Client: The target is small ribosomal subunit protein uS8c from seed plants. The site spans a helix and neighboring strands, and the binder is a nanobody, numbered sequentially along its chain.

Target: MDTIANLITSIRNAYIVDKKIVRVTATRTNENIGRILLQEGFIKSIREHKDGQKSFLIFTLKYRKKKEKRITLKRISKPGRKIYSDFPNMPKVLGGMGIAIVSTSRGIMTDREARQKKIGGEILCYVW

Starting nanobody: AVQLQASGGGFVQPGGSLRLSCAASGFTFSTYIMGWFRQAPGKEREFVSAIWRTGAFIYYADSVKGRFTISRDNSKNTVYLQMNSLRAEDTATYYCAAAKTLTPRMREEREYDYWGQGTQVTVSS

Modelled complex:
């Protein structure tokens, strides 16, 4: 869970200083969230960089200053207060234009994937 | 010098199986996406499959999905392609490739930085 807060903060800080990239620890959680962000079109690319024995993921952010706002991530579930939903009641973010990232027994996935698989889980964050 | 050495091709009857291997050197294998492409005579090179550095994400062309399985062994710097239920249209030279960056366009050959020389697969009755 601390990994998600760090990821959100890193993305926000990169946008504040107009950086095109975000560097985060290459954890399973960050890989899965990064894949979802890439798959859903919120970031341009992902690559890995090793620094000694530690591995990092480099996300290339999208900047479209003319017509689209920067992506927004809102943490929902926190270590001291976890938020769960079953698949029928899982909220749609911005009427379906955004996503919820959900941790399920079958892995981290979008709200759409969770509904398709008919499984519920912990809502980690919203992305729009 | 970067090398991708593909092997394991050969002649096989329709319905048969082959396992291709691609041994890599000259770069940090465990940080690269590995892919397989193929090219039949007179045709353009086409995407077959790709696998993320950890194996967590795998992509297949529709024409091979369910019949081919990609895998990797980072301790041996090797990517594999298990080809089952082979058909005549699978006849091609199979090339392995490596890419540093994951994008939505991993089916496109221009996304790949390094290429092997290929191994021939021939499926004939």
């Amino acid at each position: 869970m601390d990994t998600i807060a760090n990821l959100i903060t890193s993305i926000r800080n990169a946008y504040i200083v107009d950086k095109k990239i975000v560097r985060v620890t290459a954890t399973r959680t960050n890989e899965n969230i990064g894949r979802i962000l890439l798959q859903e079109g919120f970031i341009k690319s992902i690559r890995e960089h090793k620094d000694g024995q530690k591995s990092f993921l480099i996300f290339t952010l999208k900047y479209r200053k003319k017509k689209e706002k920067r992506i927004t991530l809102k943490r929902i579930s926190k270590p001291g207060r976890k938020i769960y939903s079953d698949f029928p009641n899982m909220p749609k973010v911005l009427g379906g234009m955004g996503i919820a990232i959900v941790s399920t027994s079958r892995g981290i996935m979008t709200d759409r994937e969770a509904r398709q698989k008919k499984i519920g889980g912990e809502i980690l964050c919203y992305v729009w | 010098a970067v090398q991708l050495q593909a092997s394991g091709g050969g002649f096989v009857q329709p319905g048969g199986s082959l396992r291709l291997s691609c041994a890599a050197s000259g770069f940090t294998f465990s940080t690269y996406i590995m892919g397989w492409f193929r090219q039949a005579p007179g045709k353009e090179r086409e995407f077959v499959s790709a696998i993320w550095r950890t194996g967590a994400f795998i992509y297949y062309a529709d024409s091979v999905k369910g019949r081919f399985t990609i895998s990797r062994d980072n301790s041996k710097n090797t990517v594999y392609l298990q080809m089952n239920s082979l058909r005549a249209e699978d006849t091609a030279t199979y090339y392995c490739a490596a890419a540093k960056t994951l994008t939505p366009r991993m089916r496109e050959e221009r996304e790949y930085d390094y290429w092997g020389q290929g191994t021939q697969v021939t499926v004939s009755s």

Consultant: Every structure and outcome here is a computer prediction, not a measurement. Each variant is compared with the template, the best design so far.

Client: In the binder, CDR2 Arg53 forms salt bridges with target Glu31 and Glu48, and CDR3 Pro104 rests on target Leu38. How does Arg53Tyr + Pro104Ile alter the interaction?

Consultant: The predicted interaction is greatly diminished. No reliable pose emerges, and neither mutation can be blamed individually.

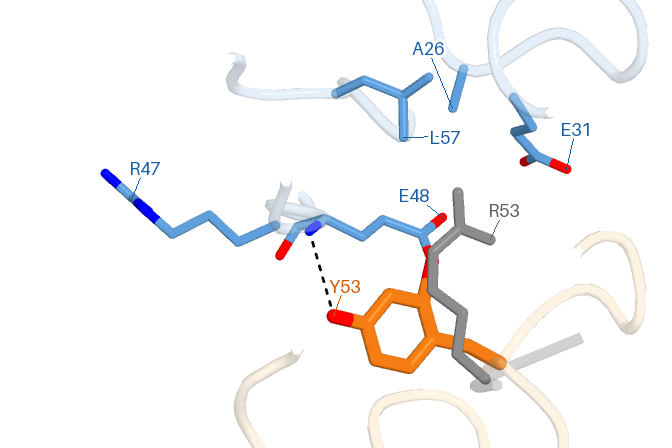
Arg53Tyr near target Glu31, Arg47 and Glu48, with the old side chain gray, the new orange and target residues blue. These views use one predicted model apiece and draw its polar contacts as dashes; a bond that most other predictions lack is treated as absent in the text.

Client: Does Arg53Phe alone, replacing the same salt-bridging residue, render the binder less effective?

Consultant: No, far more effective in the model, and it becomes the template. Phe53 lies against target Ile46, Arg47 and Glu48. Charged side chains have nonpolar stems, and covering these apparently outweighs the salt bridges.

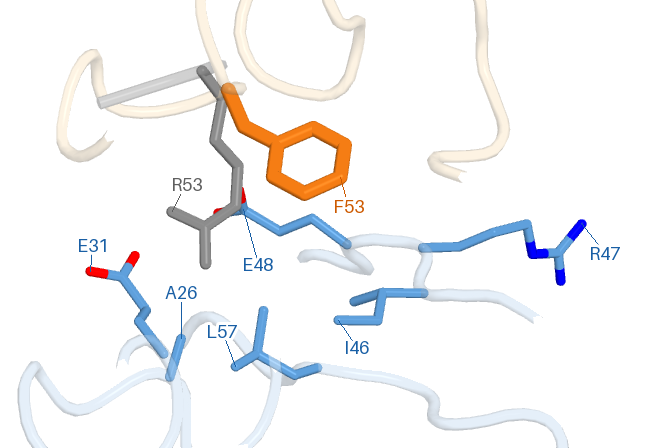
Arg53Phe with target Glu31, Ile46, Arg47, Glu48 and Leu57.

Client: CDR2 Phe57 leans on the target helix at Glu31, Asn32 and Arg35. Is Phe57Arg an improvement?

Consultant: No, a large predicted regression, with no dependable pose. Repulsion from target Arg35 is a plausible cause.

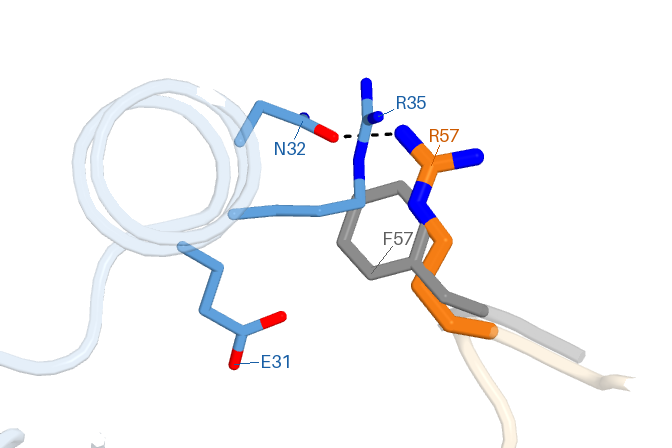
Phe57Arg beside target Glu31, Asn32 and Arg35.

Client: CDR3 Thr103 grazes target Leu38, Lys44 and Ser45. Is binding impaired by Thr103Val?

Consultant: Yes, predicted binding is severely impaired, and the placement becomes uncertain. Valine swaps a hydroxyl for a methyl, so polarity may matter, but such light contacts don't explain the loss.

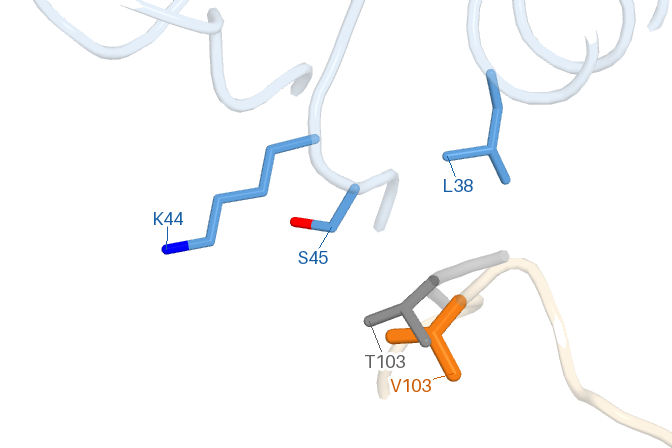
Thr103Val near target Leu38, Lys44 and Ser45.

Client: Binder Phe53 covers target Ile46, Arg47 and Glu48, while Pro104 meets target Leu38. What does Phe53Asn + Pro104Leu do to the interaction?

Consultant: It sharply diminishes the computed interaction, leaving no credible pose. Losing the ring probably hurts, though the leucine may contribute.

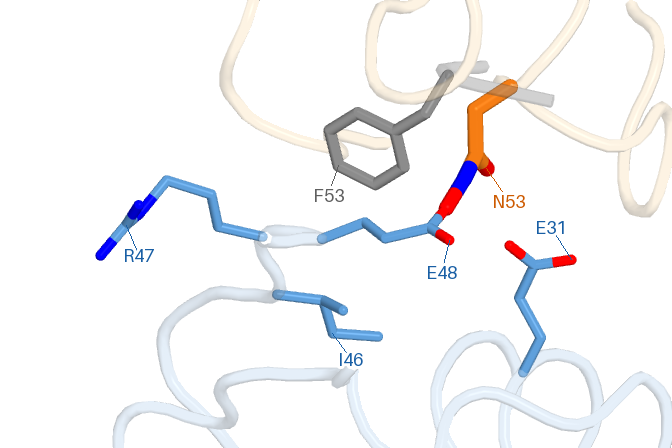
Phe53Asn with target Glu31, Ile46, Arg47 and Glu48.

Client: In CDR3, Pro104 touches target Leu38, and Glu109 has no lasting contact. Does Pro104Ala + Glu109Pro make the binder less effective?

Consultant: No, about equally effective by prediction, so the template stays. Ala104 only brushes target Leu38, suggesting that proline's packing is dispensable, at least in this pairing.

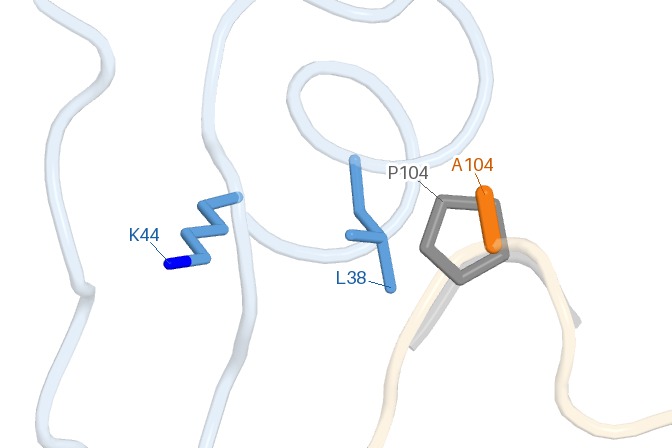
Pro104Ala near target Leu38 and Lys44.

Client: CDR3 Leu102 nestles against target Leu38 and Ile46, with a backbone-to-backbone hydrogen bond to the latter. Binder Thr103 skims target Leu38, Lys44 and Ser45. Does Leu102His + Thr103Trp represent an improvement?

Consultant: No, a major regression in the model, with no trustworthy pose. The larger side chains may crowd the backbone pairing, but their effects can't be separated.

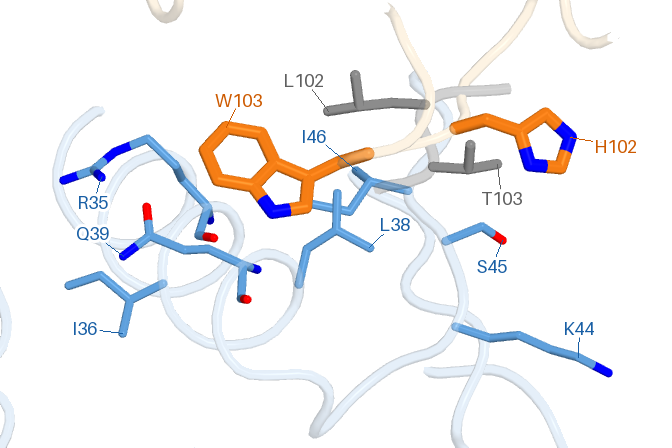
Leu102His + Thr103Trp laid onto the earlier design's pose, near target Leu38, Lys44, Ser45 and Ile46.

Client: Next to that same Leu102, binder Thr101 contacts target Arg47. Is binding impaired by Thr101Glu + Leu102Val?

Consultant: Not at all; predicted binding is enhanced, and both mutations enter the template. Glu101 hydrogen-bonds to target Ser45 and lies against it and Arg47. Val102 keeps the backbone bond and the contact with target Leu38, but stops packing against Ile46. An acid beside arginine plausibly helps, though neither mutation is isolated.

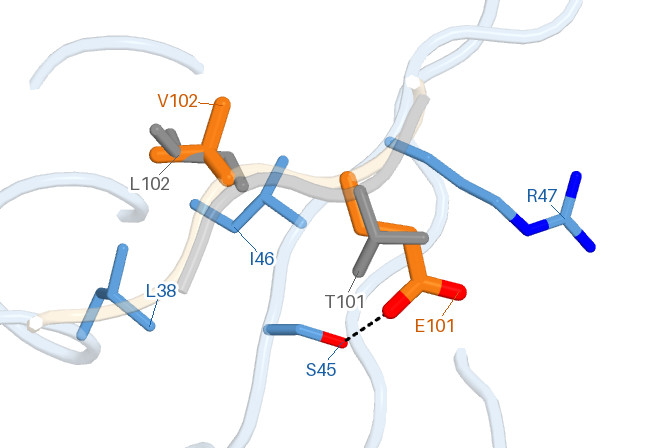
Thr101Glu + Leu102Val with target Leu38, Ser45, Ile46 and Arg47.

Client: CDR2 Thr54 presses against target Glu31 and hydrogen-bonds to it. State how Thr54Ser alters the interaction.

Consultant: The modelled interaction is enhanced, making this the template. Ser54 keeps the hydrogen bond, while binder Phe53 gains contact with target Leu57, and binder Lys100 with target Arg47. Removing the methyl may let the loops settle closer.

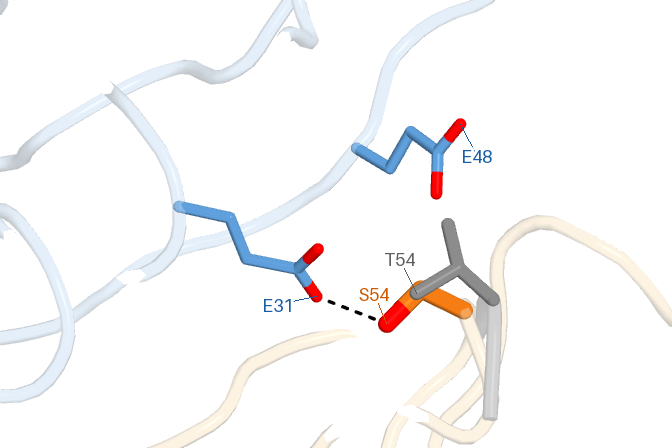
Thr54Ser near target Glu31 and Glu48.

Client: Binder Phe53 now sits on target Arg47, Glu48 and Leu57. Does Phe53Ser render the binder less effective?

Consultant: Yes, it is expected to be far less effective. Ser53 hydrogen-bonds to target Glu48, but the ring's packing disappears, as does that of binder Lys100 against target Arg47. The polar bond seems a poor substitute for buried surface.

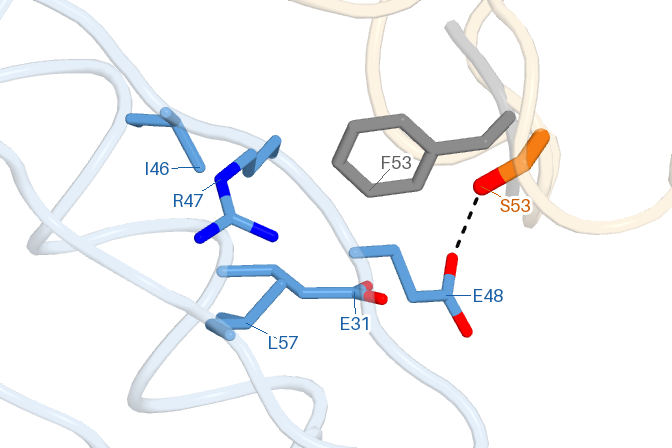
Phe53Ser with target Arg47, Glu48 and Leu57.

Client: CDR1 Thr31 rests on target Glu48 and Lys50, and binder Ser54 bonds to target Glu31. Is Thr31Ile + Ser54Met an improvement?

Consultant: No, a predicted regression. Ile31 keeps the same partners, but Met54 loses the hydrogen bond and merely grazes target Glu48. Binder Phe53 and Lys100 also lose their packing against target Leu57 and Arg47, respectively. That points toward methionine without proving it.

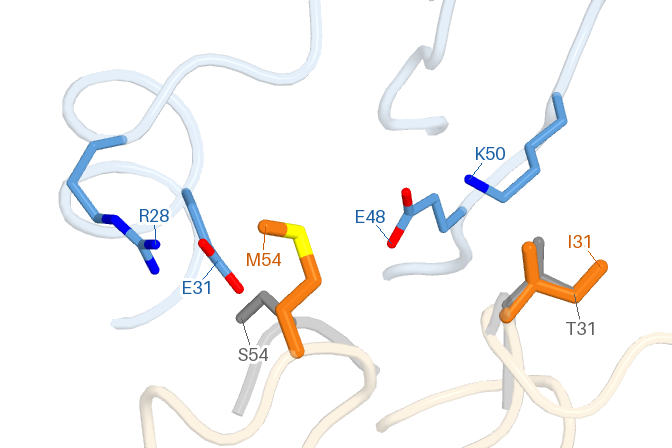
Thr31Ile + Ser54Met near target Glu31, Glu48 and Lys50.

Client: CDR1 Ser30 lightly contacts target Glu48 and Lys50. Does Ser30Pro impair binding?

Consultant: No, computed binding is roughly preserved, and the template stays. Pro30 makes the same faint contacts, so this position appears peripheral.

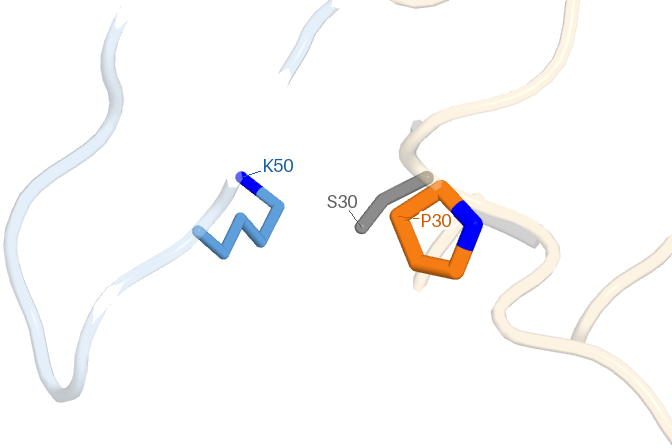
Ser30Pro beside target Lys50.

Client: Binder Ser54 hydrogen-bonds to target Glu31. How does Ser54Asp alter the interaction?

Consultant: The predicted interaction is greatly diminished, without a settled pose. Aspartate probably puts a negative charge beside the target's acid, where a hydroxyl can donate a hydrogen bond.

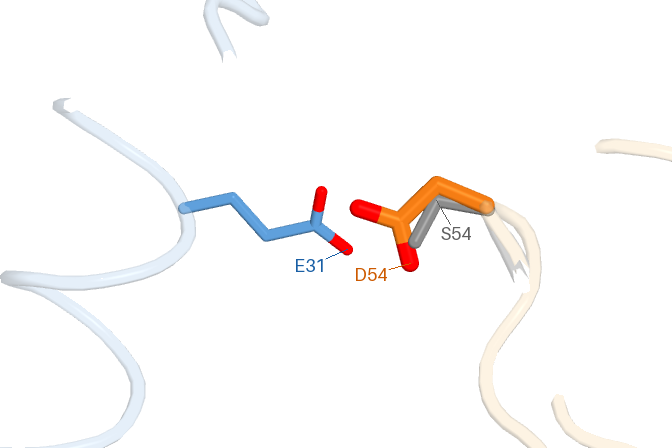
Ser54Asp laid onto the earlier design's pose, beside target Glu31.

Client: Binder Phe57 lies along target Glu31, Asn32 and Arg35. Does Phe57Asn make the binder less effective?

Consultant: No, about equally effective in the model, and the template keeps phenylalanine. Asn57 hydrogen-bonds to those same residues and still leans on target Arg35, while binder Phe53 picks up target Ile46. Polar bonds seem to compensate for the ring here.

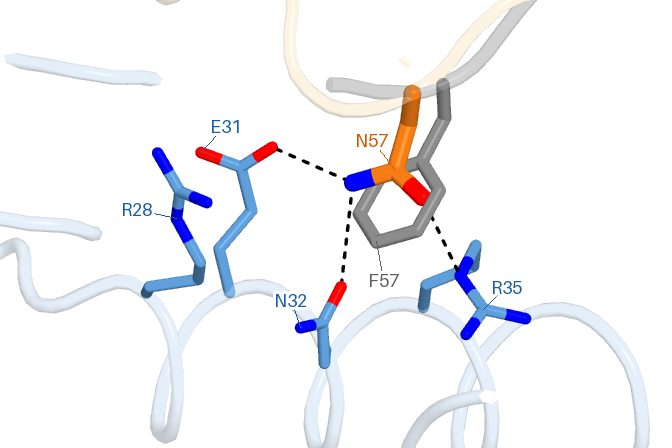
Phe57Asn with target Glu31, Asn32 and Arg35.

Client: CDR2 Ala56 just reaches target Glu31. Does Ala56Val represent an improvement?

Consultant: No; predicted binding is neither clearly better nor worse, so alanine stays. Val56 rests against target Arg28, apparently to little net benefit.

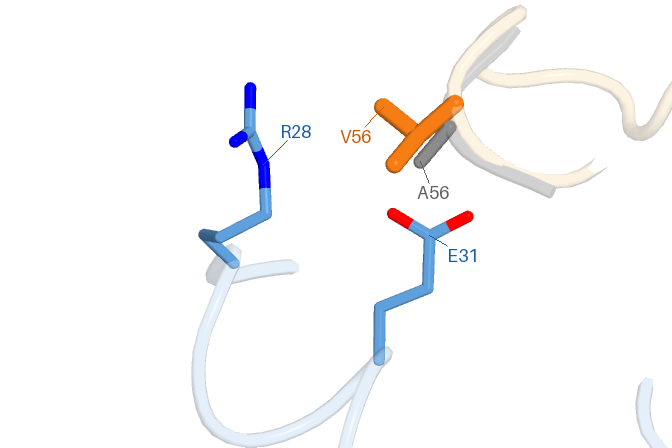
Ala56Val near target Arg28 and Glu31.

Client: Binder Thr31 contacts target Glu48 and Lys50. Is binding impaired by Thr31Asp?

Consultant: Yes, modelled binding is impaired. Asp31 hydrogen-bonds to the backbone of target Lys50, binder Phe53 trades target Leu57 for Ile46, and binder Trp52 loses its packing against target Glu31. Repulsion from target Glu48 may shift the loops.

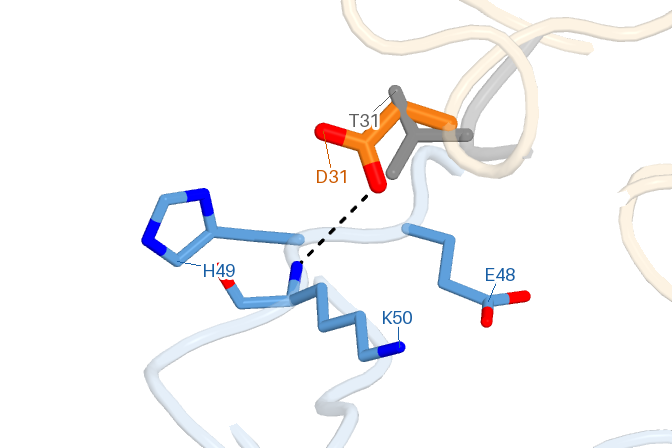
Thr31Asp beside target Glu48, His49 and Lys50.

Client: Binder Phe53 spans target Arg47, Glu48 and Leu57. State how Phe53Ile alters the interaction.

Consultant: The computed interaction is much diminished. Ile53 retains only target Glu48. Binder Val102 gains packing against target Ile46, but binder Lys100 loses target Arg47. Hydrophobicity alone seems insufficient without the ring's flat reach.

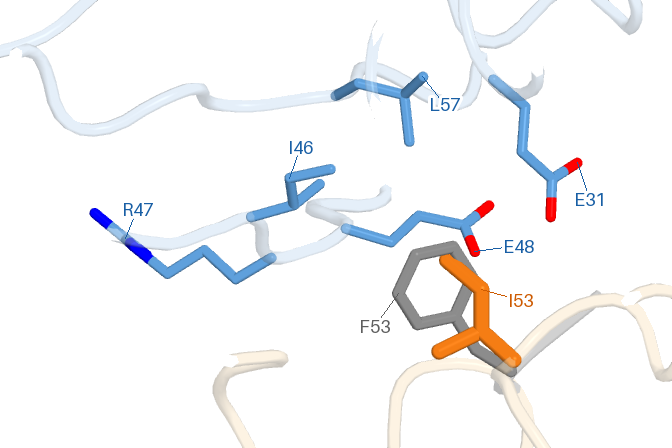
Phe53Ile with target Ile46, Arg47, Glu48 and Leu57.

Client: Which design is best overall?

Consultant: The one carrying Arg53Phe + Thr54Ser + Thr101Glu + Leu102Val, with a confidently modelled interface and far better predicted binding than the start.

Final nanobody: AVQLQASGGGFVQPGGSLRLSCAASGFTFSTYIMGWFRQAPGKEREFVSAIWFSGAFIYYADSVKGRFTISRDNSKNTVYLQMNSLRAEDTATYYCAAAKEVTPRMREEREYDYWGQGTQVTVSS

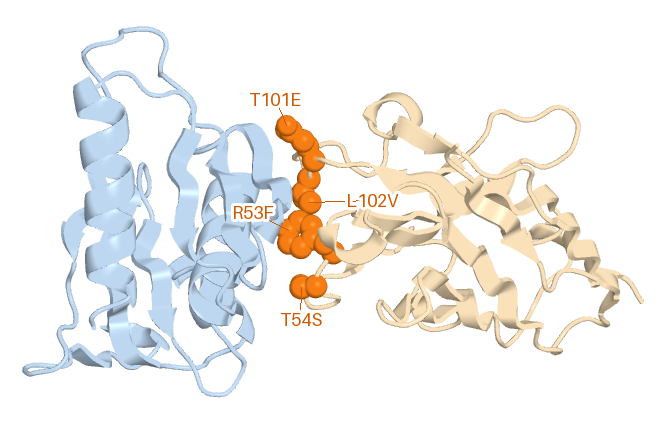
The final complex, with the target pale blue, the binder pale orange and side chains that differ from the start as orange spheres.

Client: What does this target want from a binder?

Consultant: In CDR2, the predictions favor phenylalanine at 53, over target Arg47, Glu48 and Leu57, and a small hydrogen-bond donor at 54, facing target Glu31. Binder Trp52 covers target Glu31, Arg35 and Ile46, while position 57 meets the helix about equally well with phenylalanine or asparagine.

In CDR3, they favor Glu101 and Val102 together. In the final model, the acid bonds to target Ser45 and forms a salt bridge with Arg47, while the valine touches target Leu38 and pairs backbones with Ile46. Binder Lys100 bonds to the backbone of target Glu48, and binder Pro104 also meets target Leu38. In CDR1, Thr31 suits target Glu48 and Lys50.

On the binder, the predictions disfavor aspartate at 31 or 54 and arginine at 57, each near a like charge on the target, as well as serine or isoleucine at 53 and valine at 103. Bulkier residues at 102 to 104 also look risky, though that evidence comes only from paired mutations.